# Minibinder design review: Staphylococcus aureus tRNA-specific adenosine deaminase

Target sequence: MTNDIYFMTLAIEEAKKAAQLGEVPIGAIITKDDEVIARAHNLRETLQQPTAHAEHIAIERAAKVLGSWRLEGCTLYVTLEPCVMCAGTIVMSRIPRVVYGADDPKGGCSGSLMNLLQQSNFNHRAIVDKGVLKEACSTLLTTFFKNLRANKKSTN

Starting binder: YWMIILMSLLMSSIFSLWWSIKINEIVIKTLKKTVKTNGKSNKPLKKAIKKLEKQNKKNKKLIKKLAKILSSLSSSSSSSSWWWKEILK

Modelled complex:
């Protein structure tokens, strides 16, 4: 409980790193046994890869650390509700617990548009705890996009 | 045009610092509320609060320096940016 809030502060620090690179500010942390084993942030524009989401990169890094595609005993902390791709990656990696900060009503597939993490027809379900540092995680995005809109007149 | 690039970089840096400060203020508020309702198990949260407060103090100092530089470089009125008015308070 208090650990969840602490780990989400670390995910927020990763989100800030993404913003410094001109990326959408989304950050992710993976823990096992209350230890951080992977950190990542959004790199989609930097890498020009549609899969380079914070969660997806963190999952790949954690798999390398553990030497396994199965992330048993892990918790994923992410500042924004996972999309369809990342929810699928979570299911495929067997992550037992996901904690997220802000809802994503436009693209979220972990409680907003649908809930792929708790589908009874899949061979894996995760525990989902939402709203940890929700105000801060929401403000990361709303303030970032407000500034981006103000500056982005020449974008096609 | 060298000056336009420099001013652009300064504005971007100031915004980044301001944005970090605002996020940290929200996080600190939540952490302090949580510490108030919990007891002994709050040591990691108390350390996080101190770290974020220190970070904000540094960032506020740097904003003042950068804003002074930007003001000396710009023609009279450089910005209608909504966040810039918050810094000038």
């Amino acid at each position: 409980m208090t650990n969840d809030i602490y780990f989400m502060t670390l995910a927020i620090e990763e989100a800030k790193k993404a913003a410094q690179l001109g990326e959408v500010p989304i950050g992710a942390i993976i823990t096992k046994d209350d230890e951080v084993i992977a950190r990542a942030h959004n790199l989609r524009e930097t890498l020009q890869q549609p899969t380079a989401h914070a969660e997806h990169i963190a999952i790949e890094r954690a798999a390398k650390v553990l030497g396994s595609w199965r992330l048993e005993g892990c918790t994923l902390y992410v500042t924004l509700e996972p999309c369809v791709m990342c929810a699928g990656t979570i299911v495929m990696s067997r992550i037992p617990r996901v904690v997220y900060g802000a809802d994503d009503p436009k693209g979220g597939c972990s409680g907003s548009l649908m809930n792929l993490l708790q589908q009874s027809n899949f061979n894996h379900r995760a525990i989902v705890d939402k709203g940890v540092l929700k105000e801060a995680c929401s403000t990361l995005l709303t303030t970032f996009f407000k500034n981006l809109r103000a500056n982005k007149k020449s974008t096609n | 045009y060298w000056m336009i690039i420099l001013m652009s970089l300064l504005m971007s840096s100031i915004f980044s610092l301001w944005w970090s400060i605002k996020i940290n203020e929200i996080v600190i508020k939540t952490l302090k509320k949580t510490v108030k309702t919990n007891g002994k198990s709050n040591k990691p949260l108390k350390k996080a609060i101190k770290k974020l407060e220190k970070q904000n103090k540094k960032n506020k100092k740097l904003i003042k320096k950068l804003a002074k530089i930007l003001s000396s470089l710009s023609s009279s009125s450089s910005s209608s940016s909504w966040w810039w008015k918050e810094i000038l308070k």

All structures and binding outcomes here are computed predictions, not measurements.

## Binder helix 1 and its neighbours

The first candidate makes N24D and I26H. Binder N24 hydrogen-bonds to target K16, and I26 rests against target E135, A136 and T139. In the prediction, the pair seems to hurt binding. D24 forms a salt bridge with K16, but binder Q55 loses its bond there, while H26 hydrogen-bonds to T139 and leaves E135. Either change could be responsible, and the start remains the best design so far.

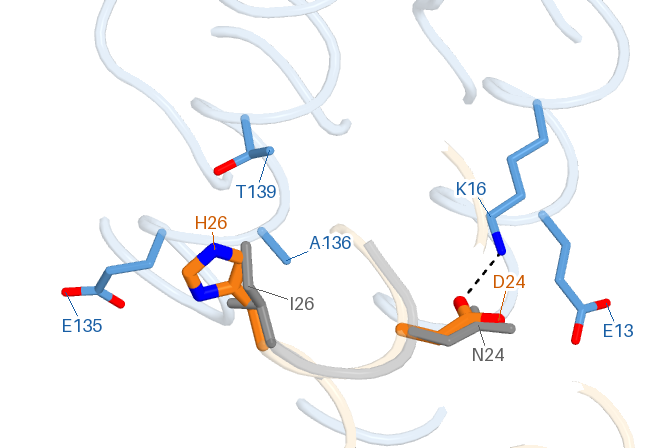
I26H and N24D near target K16, E135, A136 and T139, with old side chains gray, new ones orange and target residues blue. Dashes in these pictures mark polar contacts in a single prediction; the description keeps to bonds found in a majority of the models.

Next come F15W and Q55S. Binder F15 touches target T143 and N147, and Q55 hydrogen-bonds to target K16. The changes appear to leave predicted binding about the same, and are dropped. W15 trades T143 for target F144 and S55 loses contact, so Q55's bond may be dispensable.

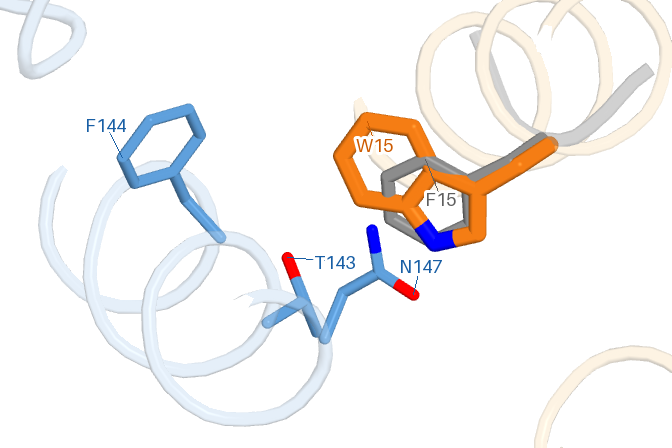
F15W beside target T143, F144 and N147.

W19Y and S20W alter adjacent binder residues. W19 lies against target K16, A19, P25, L140 and T143 and hydrogen-bonds to L140's backbone, while S20 bonds to K16. With both introduced, modelled affinity holds steady, and neither is kept. Y19 preserves the backbone bond and W20 lies along target K16 and Q20, suggesting that another aromatic ring can serve at 19.

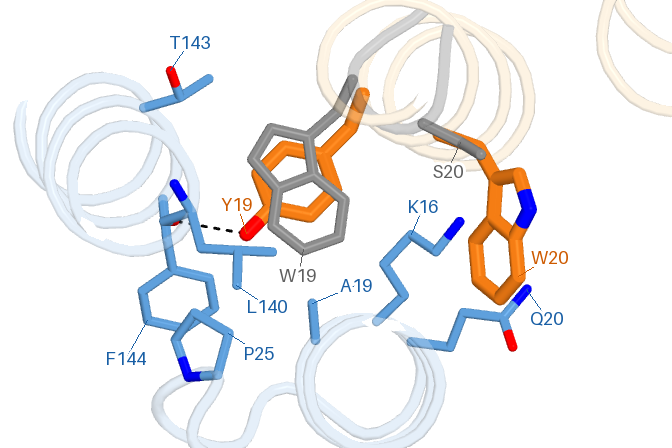
W19Y and S20W among target K16, Q20, L140 and F144.

T34Y and L45F enlarge two binder residues touching target I5, with L45 also reaching target T2 and Y6. Per the model, they probably lower affinity, and both are discarded. Y34 finds no new partner and F45 loses Y6, so the rings may fit this surface poorly.

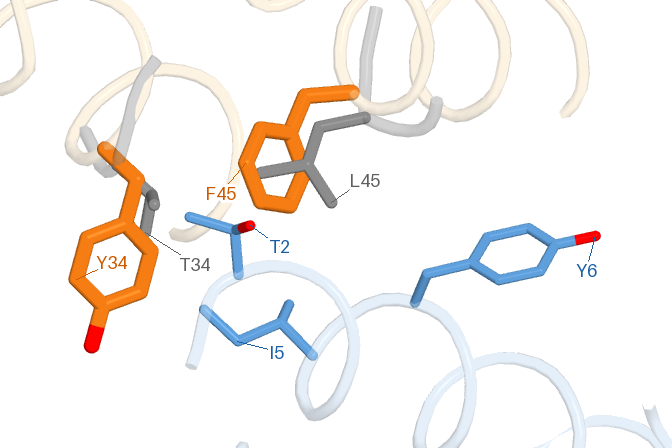
L45F and T34Y beside target T2, I5 and Y6.

W19R and N24I replace the binder's ring against target L140 and one of its hydrogen bonds to target K16. The model expects greatly diminished binding, so the start stands. The binder cannot be placed reliably, plausibly because a charge meets a largely nonpolar site while K16 loses a polar partner.

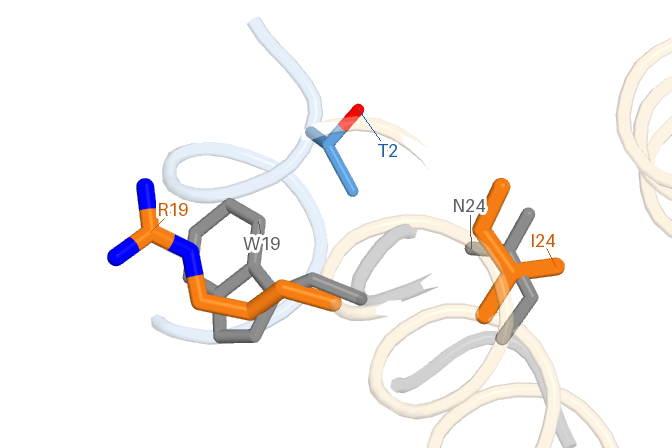
W19R and N24I with target T2, the old binder overlaid on the new pose.

F15S and W18S remove two binder rings from target T143, one of which, F15, also meets target N147. This seems to hurt predicted binding and is not kept. S15 only grazes target N147 and N151, and S18 makes no lasting contact. Serine is probably too small to cover this patch.

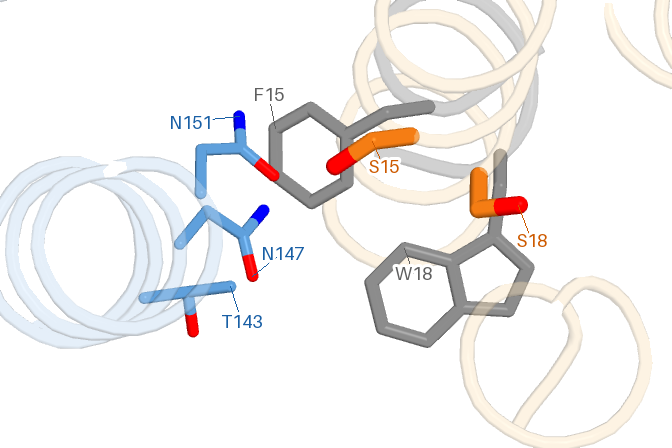
F15S and W18S near target T143, N147 and N151.

## The ends and middle of the interface

L45Y and W83S act at opposite ends: binder L45 sits on target T2, I5 and Y6, and W83, in helix 3, hydrogen-bonds to target N147. They appear to impair modelled binding severely, and are dropped. Y45 bonds to the backbone of target T2 and N3, but S83 loses contact, and binder F15, W18 and W19 each lose a partner. The aromatic cluster may be loosening.

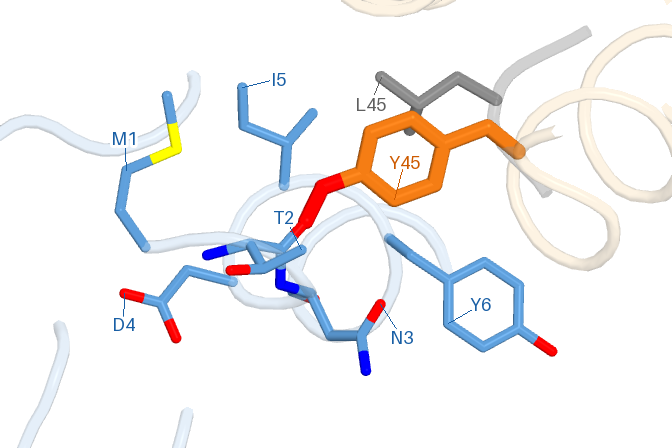
L45Y beside target T2, N3, I5 and Y6.

W19D and Q55Y change the binder's tryptophan against target L140 and its glutamine bonded to target K16. With them introduced, predicted affinity falls sharply, and neither stays. No dependable bound arrangement emerges. As with arginine, the cost of burying a charge at 19 is a likely contributor.

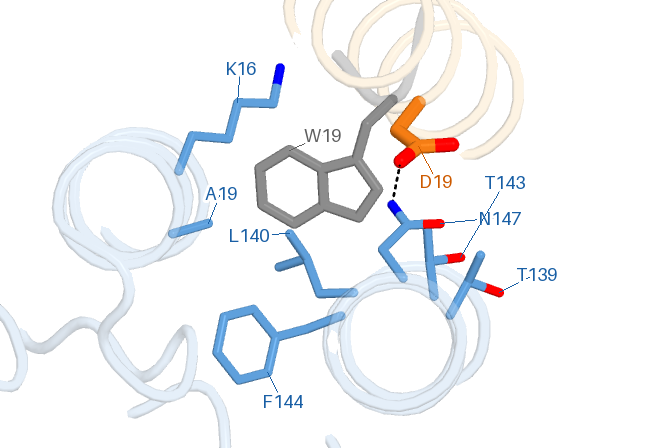
W19D among target K16, A19, L140 and T143.

I26N and L31W alter binder contacts with target E135, A136 and T139, and with target T9, respectively. Per the model, they probably lower affinity greatly, and are discarded. The binder's placement becomes uncertain, so contacts cannot separate lost nonpolar packing at 26 from crowding at 31.

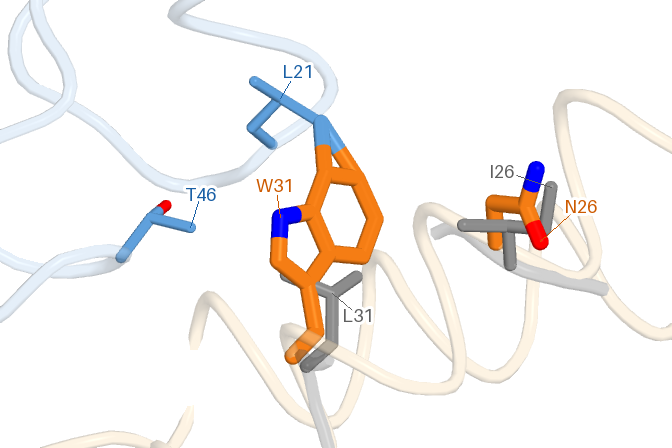
L31W and I26N with target L21 and T46, the old binder overlaid on the new pose.

F15K and W82V replace two binder rings on target T143, which also touch target N147 and K146, respectively. The model expects diminished binding, and the start stays in place. K15 hydrogen-bonds to target N151, while V82 loses contact. An exposed hydrogen bond probably cannot repay the lost aromatic packing.

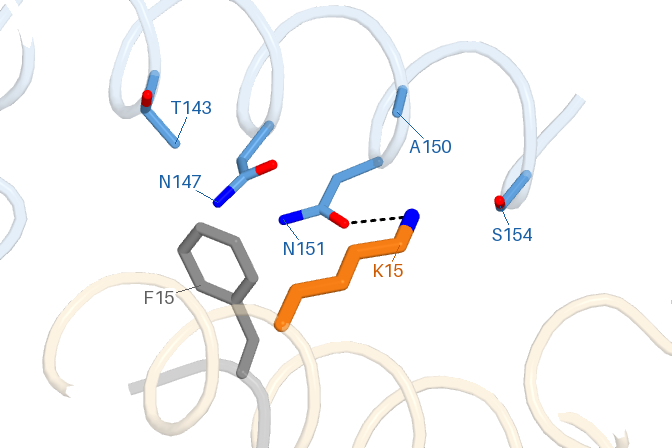
F15K near target T143, N147 and N151.

## Around target E13 and K16

I26L reshapes the binder side chain on target E135, A136 and T139, while Q55R replaces a hydrogen-bond partner of target K16. The pair seems neutral for predicted binding and is not kept. L26 retains all its partners. R55 forms a salt bridge with target E13 but sits near the positive K16, so attraction and repulsion may cancel.

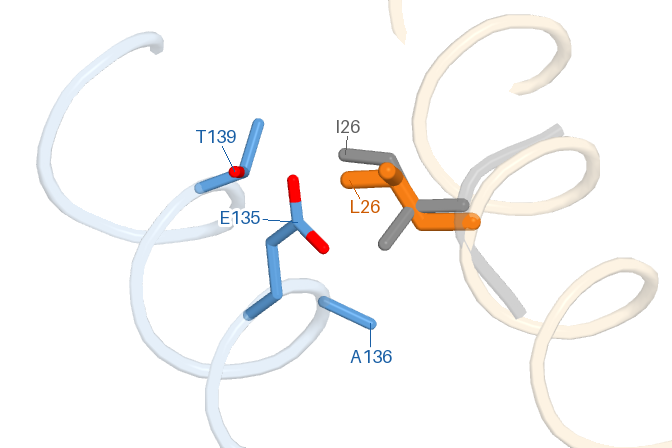
I26L against target E135, A136 and T139.

S16T and Q55E follow. Binder S16 only brushes target Q20, and Q55 hydrogen-bonds to target K16. The changes appear to improve predicted binding, making this the best design so far. E55 forms a salt bridge with K16, and binder K51 gains one with target E13. Since T16 still only brushes Q20, charge pairing is the likelier cause, though neither change is tested alone.

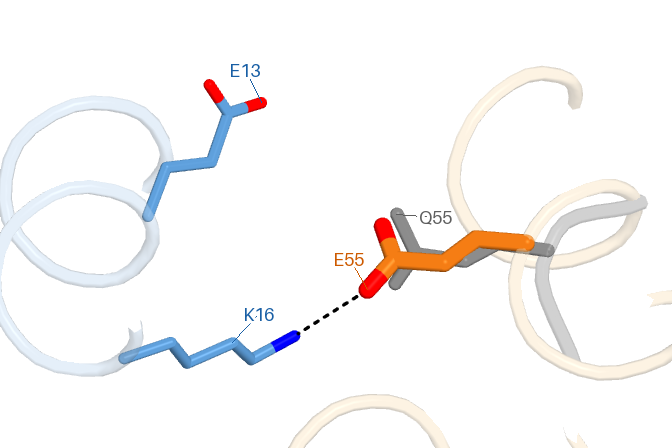
Q55E beside target E13 and K16.

On that design, N24Y and T30Y replace the binder's asparagine bonded to target K16 and its threonine against target L133. With both introduced, computed affinity falls steeply, and they are dropped. The model finds no trustworthy placement; perhaps one or both sites lack room for a ring.

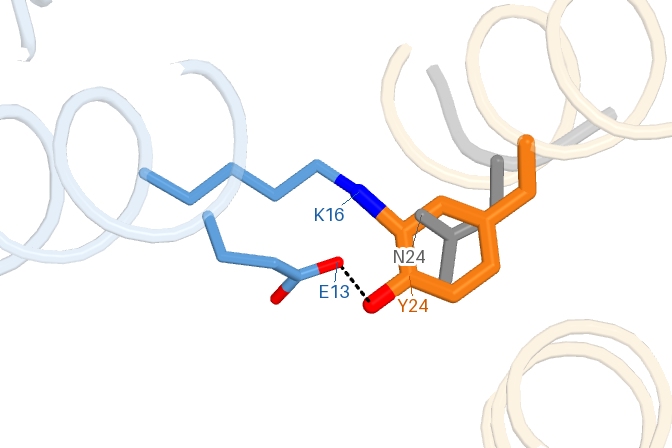
N24Y near target E13 and K16.

N24D returns alongside N42K. Binder N24 bonds to target K16, and loop residue N42 grazes target T2. Per the model, the pair probably lowers affinity, so neither is kept. K42 makes no stable contact, and D24 forms a salt bridge with K16 as binder E55 loses its own. Both D24 candidates cost position 55 its bond, suggesting competition for one lysine.

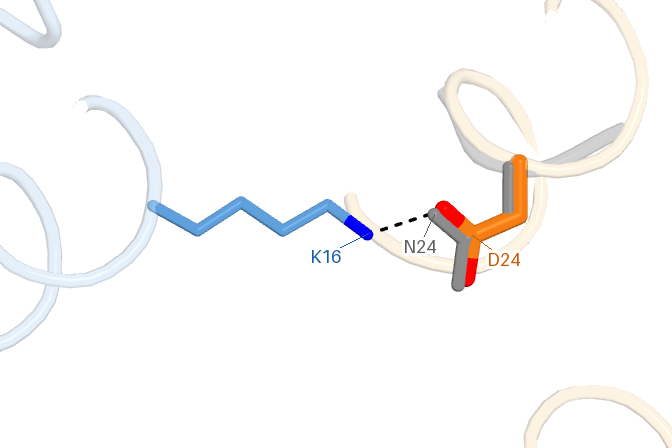
N24D beside target K16.

## The target's Y6 and L140 patches

A48M and K85S change a binder alanine that just reaches target Y6 and a lysine with no regular target contact. The model expects slightly improved binding, and both carry forward. M48 settles against target Y6 and T9 while S85 stays clear, so methionine's longer nonpolar reach probably explains the small gain.

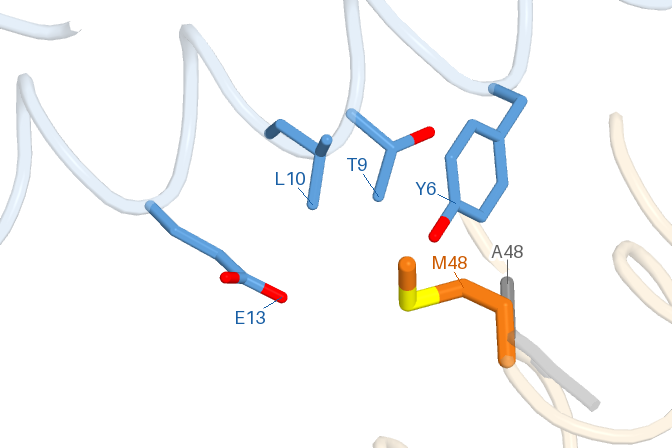
A48M among target Y6, T9, L10 and E13.

W19S and M48R remove the binder's ring from target L140 and its methionine from target Y6 and T9. Together they seem neutral for predicted binding, and are not adopted. S19 only skims target T143, while R48 hydrogen-bonds to T9 and forms a salt bridge with target E13. A gain may offset a loss, or W19 may matter less than its contacts suggest.

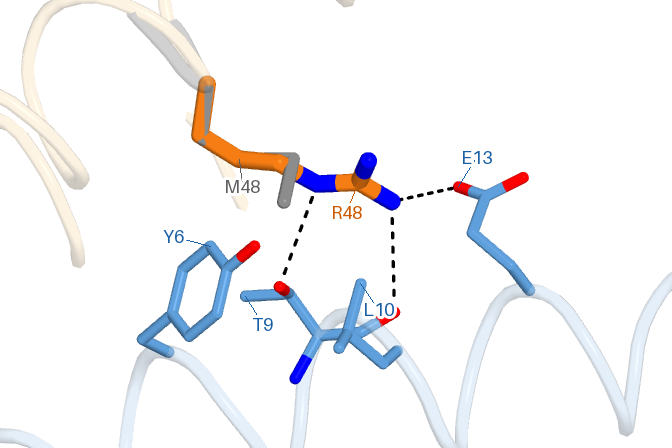
M48R among target Y6, T9, L10 and E13.

S12W and P44K alter a binder serine with no consistent contact and a proline on target Y6. They appear to have little effect on modelled binding, and are dropped. W12 reaches target F144 and K44 keeps Y6, suggesting that extra contact at this edge adds little.

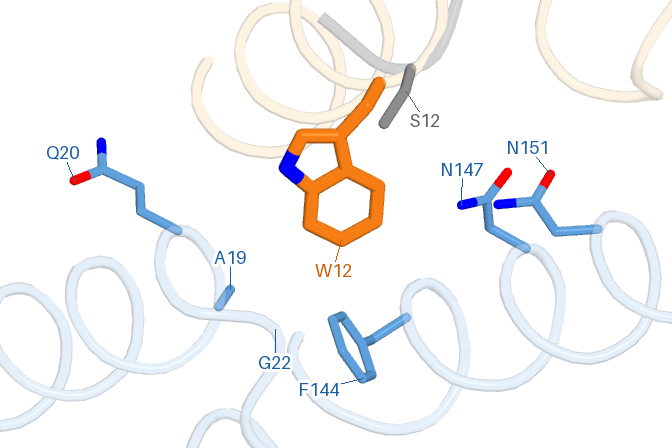
S12W near target Q20, F144 and N147.

W19L and S78W change the binder tryptophan spanning target K16, A19, P25, L140 and T143, and a loop serine without steady contact. With both introduced, predicted affinity rises, and they are kept. L19 retains only L140 and T143, without the backbone bond, and binder T16 now presses against target Q20. W78 makes no lasting contact. Leucine may let the helix seat better, but the contacts do not clearly explain the gain.

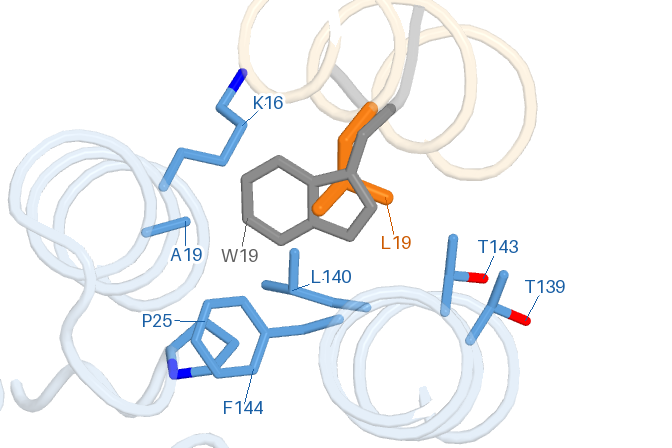
W19L among target K16, A19, P25, L140 and T143.

## What the target wants

The best design overall carries S16T, W19L, A48M, Q55E, S78W and K85S. It is predicted to bind far better than the start, with a confidently modelled interface.

Final binder: YWMIILMSLLMSSIFTLWLSIKINEIVIKTLKKTVKTNGKSNKPLKKMIKKLEKENKKNKKLIKKLAKILSSLSSSSWSSSWWWSEILK

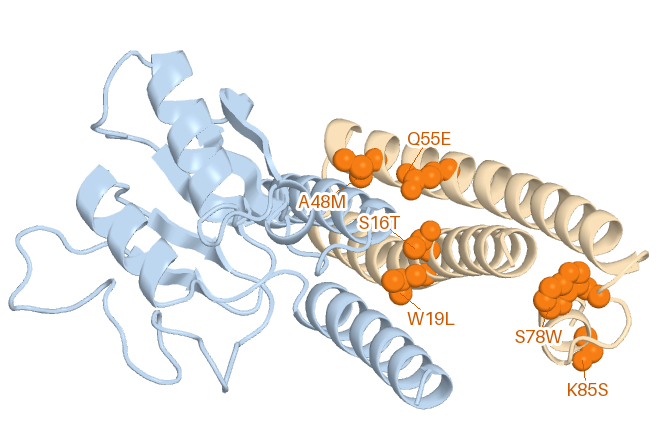
The final complex, with the target pale blue, the binder pale orange and side chains that differ from the start as orange spheres.

The predictions favor a nonpolar face on binder helix 1: aromatic residues at 15 and 18 over target T143, L19 and I23 against target L140, and isoleucine or leucine at 26 against target A136 and T139. Toward the other end, they favor compact binder residues V27, T30 and T34, with L45 and M48 around target Y6.

In between, they favor matched polar partners: binder S20, a neutral N24 and an acidic E55 around target K16, and binder K51 opposite target E13.

They disfavor a charge at binder position 19, aspartate at 24, polar residues at 26, rings at 24, 30, 31, 34 or 45, and stripping the rings from 15, 18, 82 or 83. Every candidate pairs two changes, so these single-position preferences remain inferences.